A phenylalanine, set just after a proline in a short helical stretch, marks the site considered here on an Smr domain-containing protein from Bacteroidota. The binder is a nanobody of 124 residues, and both chains are numbered sequentially rather than by an antibody scheme.

Target sequence: MREVDLHLSRGHGGIQALDRQMARFRGELNSAIRAGEAGVIFIHGVGSGKLREAIHAALTTDYPACSWHDAPFVRYGYNGATVVTIKR

Starting nanobody: EVQLVESGGGLVQPGGSLRLSCAASGRLANILEEGWYRQAPGKGRELVAGIAISTGKKGYADSVKGRFTISRDNAKNTLYLQMNSLRPEDTAVYYCAFLSIEYTSPKYSYTDYWGQGTLVTVSS

All structures and effects described here are computed, and real binding may differ.

That phenylalanine is the target's F73, flanked by P72 and V74. At the start, the nanobody's CDR1 and CDR2 meet this stretch, its framework hydrogen-bonds to the target's W68, D70 and Y78, and CDR3 extends from R75 and Y76 to M1. Every replacement is made in the nanobody, on the working design, meaning the best one so far.

Design 1 carries A52->S, which makes the nanobody a poorer predicted binder than the starting design. Alanine in this CDR2 position packs against the target's V74, and so does serine. A hydroxyl may be unwelcome beside a nonpolar valine, but the contacts themselves do not explain the loss. Alanine stays.

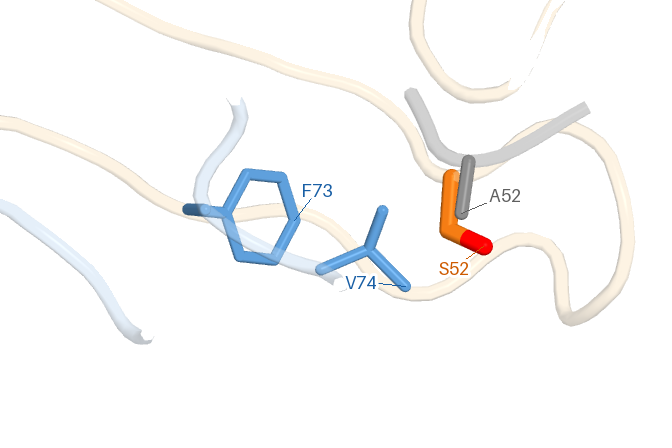
A52->S beside the target's F73 and V74, with the old side chain gray, the new one orange and target residues blue. In every panel, a dashed line is a polar contact in that particular model; the description keeps to bonds found in a majority of the models.

Design 2 carries A52->L + K57->T + I101->L + D112->R. With these present, the hold on the target is predicted to loosen greatly, and no reliable pose emerges. In the working design, A52 meets the target's V74, K57 meets F73, I101 meets R75 and Y76, and D112 grazes H69. Several packing surfaces change shape while a charge reverses, so the cause cannot be isolated. The set is dropped.

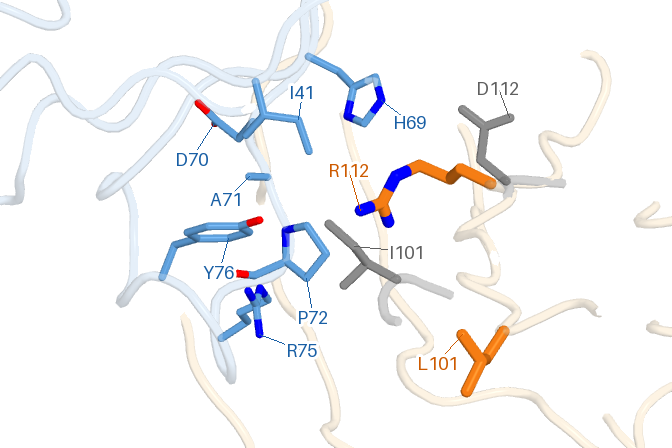
I101->L and D112->R, overlaid on the earlier pose, with the target's I41, H69 to P72, R75 and Y76.

Design 3 carries Y108->I in CDR3, and predicted binding moves upward. The tyrosine packs against the target's E3 and R75 and hydrogen-bonds to both. Isoleucine gives these up, keeps the backbone hydrogen bond to M1, and packs against M1 and I41. The nanobody's Y110 also gains packing on I41 and H69. A compact hydrophobic side chain apparently gains more from this nonpolar patch than tyrosine does from its polar partners. This becomes the working design.

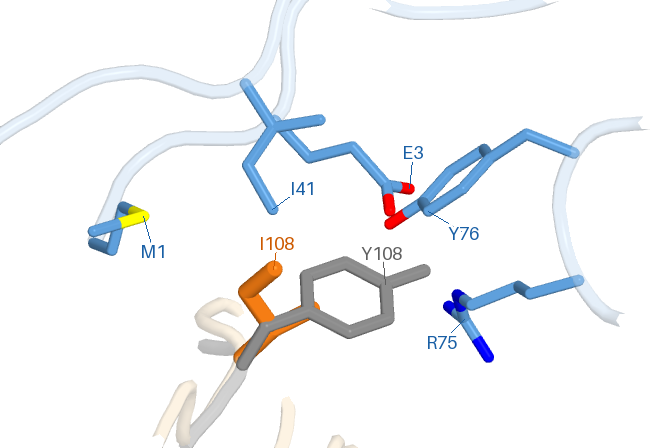
Y108->I with the target's M1, E3, I41, R75 and Y76.

Design 4 carries I108->Q, which yields a much poorer predicted binder than the working design. Glutamine only brushes the target's M1, losing both the backbone hydrogen bond and the packing on I41. Elsewhere, the nanobody's G42 gains a backbone hydrogen bond to T60, but Y37 and R45 lose their packing on H69, and I101 its packing on Y76. A polar amide seems a poor anchor for this part of CDR3, and isoleucine stays.

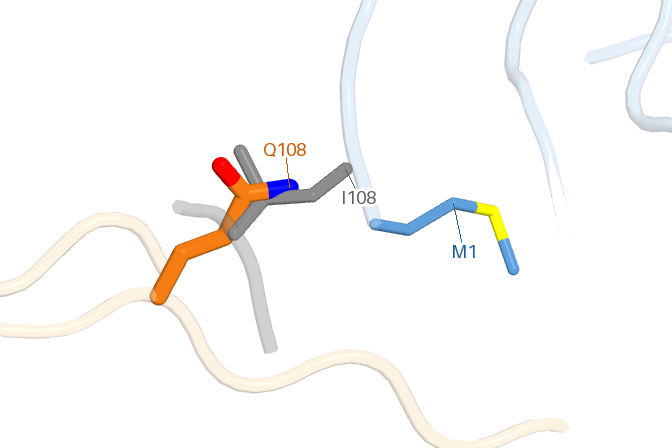
I108->Q near the target's M1, with the old binder overlaid on the new pose.

Design 5 carries G50->D + K57->Y + G59->S + Y103->E. The expected hold loosens sharply, leaving no dependable pose. In the working design, the three CDR2 residues skim the target's F73, G59 also skims Y78, and Y103 just reaches R75. Giving glycines side chains could crowd the aromatic rings or strain the backbone, though no replacement is tested alone. None is kept.

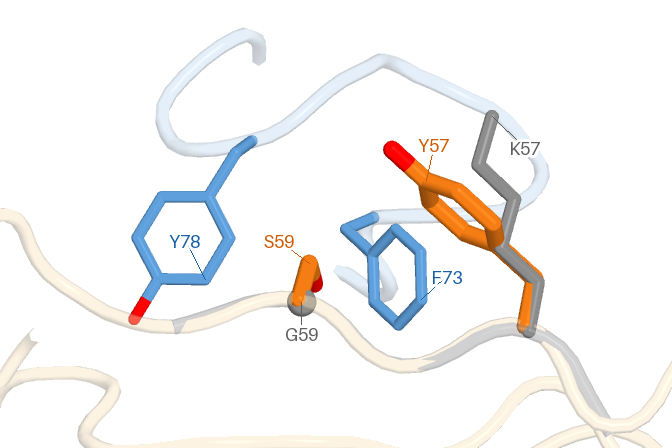
G59->S and K57->Y, overlaid on the earlier pose, with the target's F73 and Y78.

Design 6 carries Y110->N, and predicted binding moves downward. This CDR3 tyrosine packs against the target's M1, I41, H69 and V83 and hydrogen-bonds to H69. Asparagine makes no lasting contact, and the nanobody's I101 also loses its packing on R75 and Y76. The ring probably both covers the patch and steadies the loop, which a short amide cannot do. Tyrosine stays.

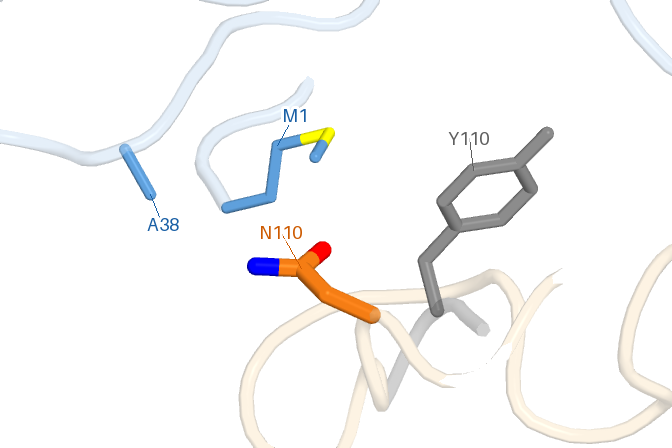
Y110->N with the target's M1 and A38, the old binder overlaid on the new pose.

Design 7 carries A52->K, making the nanobody a far poorer predicted binder. Lysine still packs against the target's V74, but other contacts disappear: the packing of the nanobody's L32 on P72 and of Y110 on I41, and the backbone hydrogen bond from V48 to Y78. Such scattered losses suggest that the long, charged side chain shifts the whole nanobody. It is set aside.

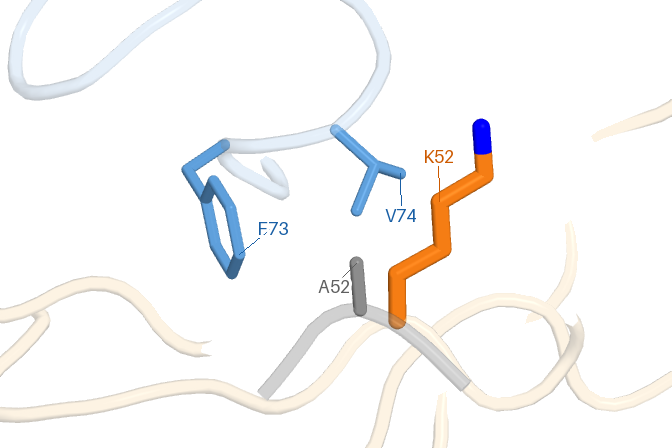
A52->K beside the target's F73 and V74.

Design 8 carries L32->Y + G50->S + I51->L + Y103->V. With these in place, the modelled hold is much looser and the pose uncertain. L32 in CDR1 normally packs against the target's P72 and V74, whereas G50 and I51 only graze F73, and Y103 grazes R75. A tyrosine may be too bulky for the leucine's place, but the other replacements could equally contribute. The working design stands.

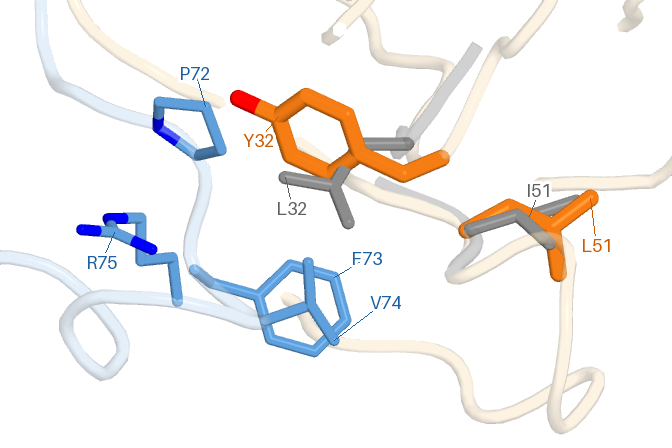
L32->Y and I51->L, overlaid on the earlier pose, with the target's P72, F73, V74 and R75.

Design 9 carries E33->Y + G50->A + I51->V + I101->M. Predicted binding falls steeply, and the nanobody finds no convincing placement. In the working design, E33 lies against the target's P72, F73 and V74 and hydrogen-bonds to the backbone of the latter two. A carboxylate suits the exposed backbone NH groups at the start of a helix, a role tyrosine would struggle to fill. That is only one candidate cause, since the residues near F73 and the I101 packing on P72, R75 and Y76 change too. The set is discarded.

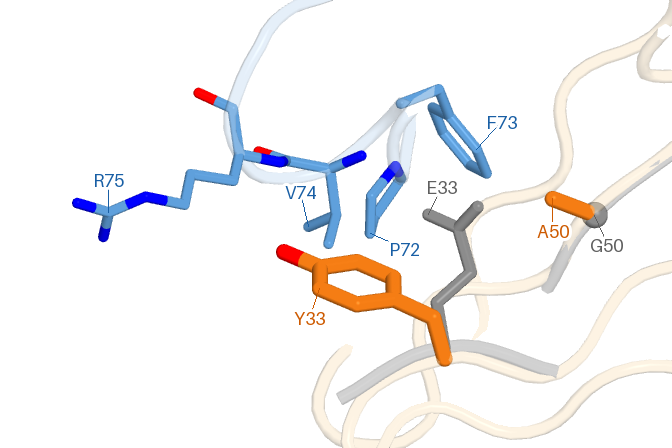
E33->Y and G50->A, overlaid on the earlier pose, with the target's P72, F73, V74 and R75.

Design 10 carries A52->I, which gives a much poorer predicted binder with no trustworthy pose. Alanine already reaches the target's V74, so a branched side chain probably has too little room. Taken with the lysine result, this suggests that bulk is costly here even when it is hydrophobic. Alanine stays.

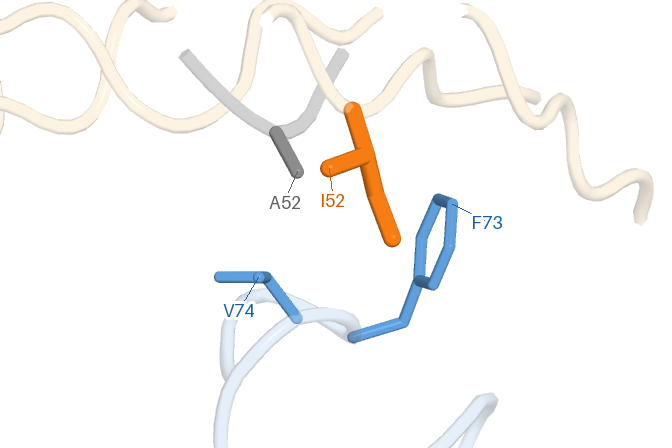
A52->I beside the target's F73 and V74.

Design 11 carries I101->V, and the hold is expected to loosen. Isoleucine packs against the target's P72, R75 and Y76, while valine, one carbon shorter, only brushes P72 and Y76. The two are chemically alike, so reach is the likely difference. Isoleucine is retained.

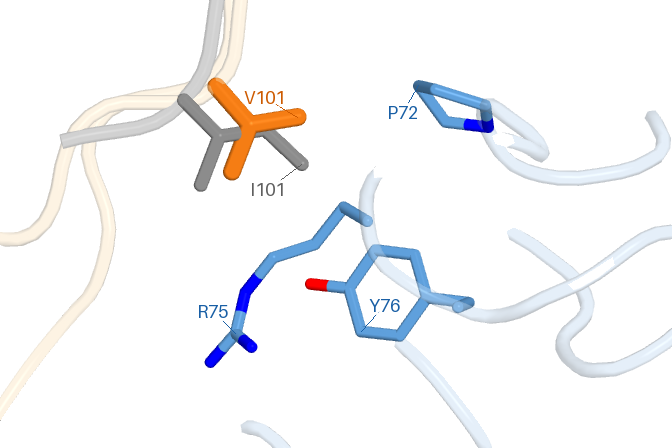
I101->V with the target's P72, R75 and Y76.

Design 12 carries A52->N + T55->N + E102->S + K107->T, and predicted binding goes down. Asparagine 52 still packs against the target's V74, positions 55 and 102 make no stable contact before or after, and position 107 still grazes M1. The nanobody's I108 loses its packing on I41, and Y110 trades packing on H69 for P72. CDR3 seems to settle differently, although no single replacement can be blamed. None carries forward.

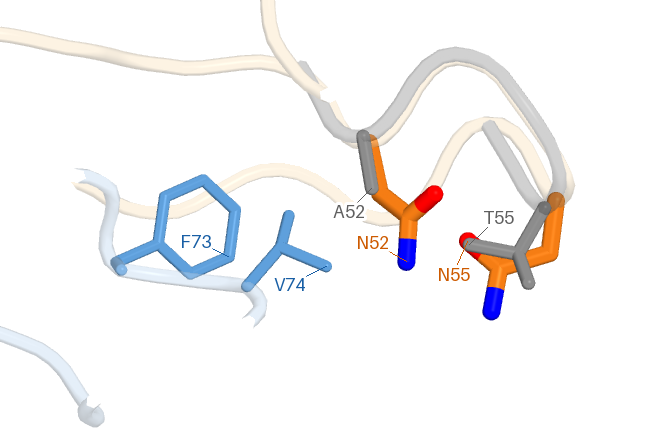
A52->N and T55->N with the target's F73 and V74.

Design 13 carries E33->V + K58->I + L99->R + Y110->L, giving a far poorer predicted binder without a credible pose. Valine cannot make the side-chain hydrogen bonds of E33 to the target's backbone, nor leucine that of Y110 to H69. Arginine brings a charge where L99 packs on P72, and K58 has only a glancing contact with F73 to lose. Any of these could contribute, and all are dropped.

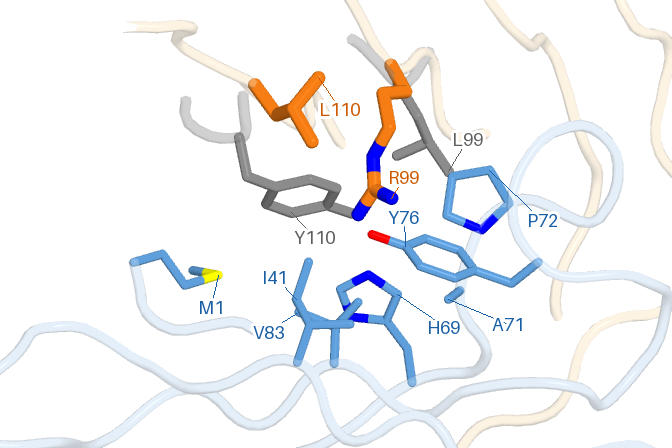
Y110->L and L99->R, overlaid on the earlier pose, with the target's M1, I41, H69, A71, P72, Y76 and V83.

Design 14 carries K58->M, and the predicted hold stays about the same. Both side chains merely skim the target's F73, so the charge at this CDR2 position appears to matter little. The working design keeps lysine.

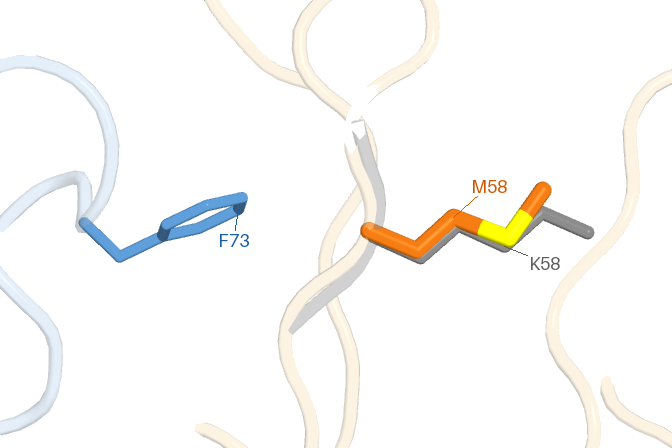
K58->M near the target's F73.

Design 15 carries G50->S + L99->F + I101->H + I108->Y, and computed binding drops a long way. Serine still grazes the target's F73 and phenylalanine still packs on P72, but histidine keeps no steady contact. Tyrosine 108 turns to R75, giving up I41 and the backbone bond to M1. The nanobody's Y110 gains P72, while L32 loses P72 and V74 and Y37 loses its packing on H69. The result fits the earlier preference for isoleucine at 101 and 108 without isolating either. The set is not kept.

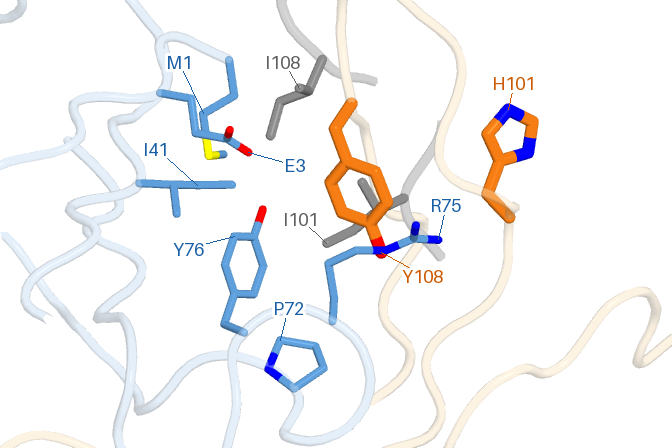
I108->Y and I101->H with the target's M1, E3, I41, P72, R75 and Y76.

Design 16 carries A52->S + K58->T + L99->I + Y103->T, which makes the nanobody a better predicted binder. Serine packs against the target's V74 and isoleucine against P72, as their predecessors do, and the threonines keep the marginal contacts with F73 and R75. These contacts do not explain the gain. A52->S is unfavorable alone in the starting design, so either its effect depends on context or the other replacements outweigh it. All four carry forward.

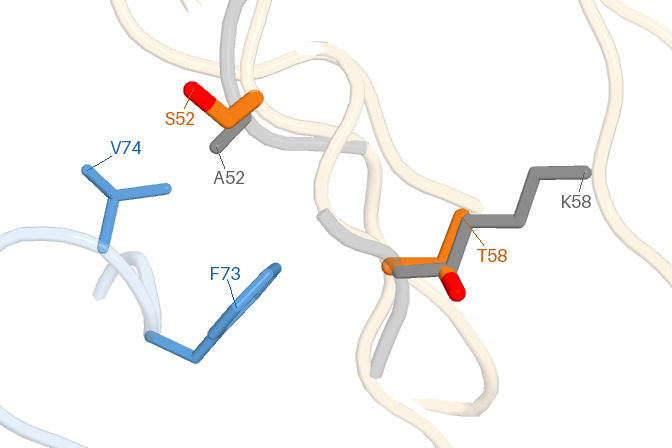
A52->S and K58->T with the target's F73 and V74.

The best design overall is design 16, which differs from the start by A52->S + K58->T + L99->I + Y103->T + Y108->I. It is predicted to bind far better than the starting nanobody, and its interface is modelled with confidence.

Final sequence: EVQLVESGGGLVQPGGSLRLSCAASGRLANILEEGWYRQAPGKGRELVAGISISTGKTGYADSVKGRFTISRDNAKNTLYLQMNSLRPEDTAVYYCAFISIETTSPKISYTDYWGQGTLVTVSS

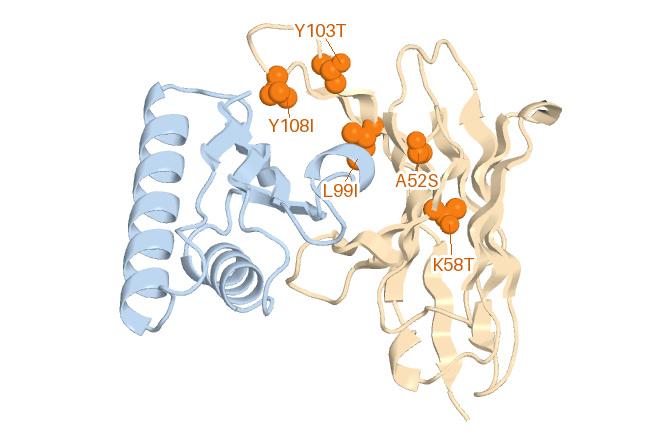
The final complex, with the target pale blue, the nanobody pale orange and the side chains that differ from the start as orange spheres.

For this target, the predictions favor a CDR3 that covers the nonpolar patch of M1, I41 and V83, with isoleucine at nanobody position 108 and a tyrosine at 110 that also hydrogen-bonds to H69. Around the target's P72 to Y76, they favor the full reach of isoleucine at 101, an aliphatic residue at 99, and a small one, alanine or serine, at 52. L32, E33 and G50 seem worth keeping, although they are replaced only in combinations. The framework's hydrogen bonds to the target's W68, D70 and Y78 also carry the interface, but their nanobody partners are never varied. Position 58 appears tolerant. The changes to avoid are bulk at 52, a shorter side chain at 101, and polar amides at 108 or 110.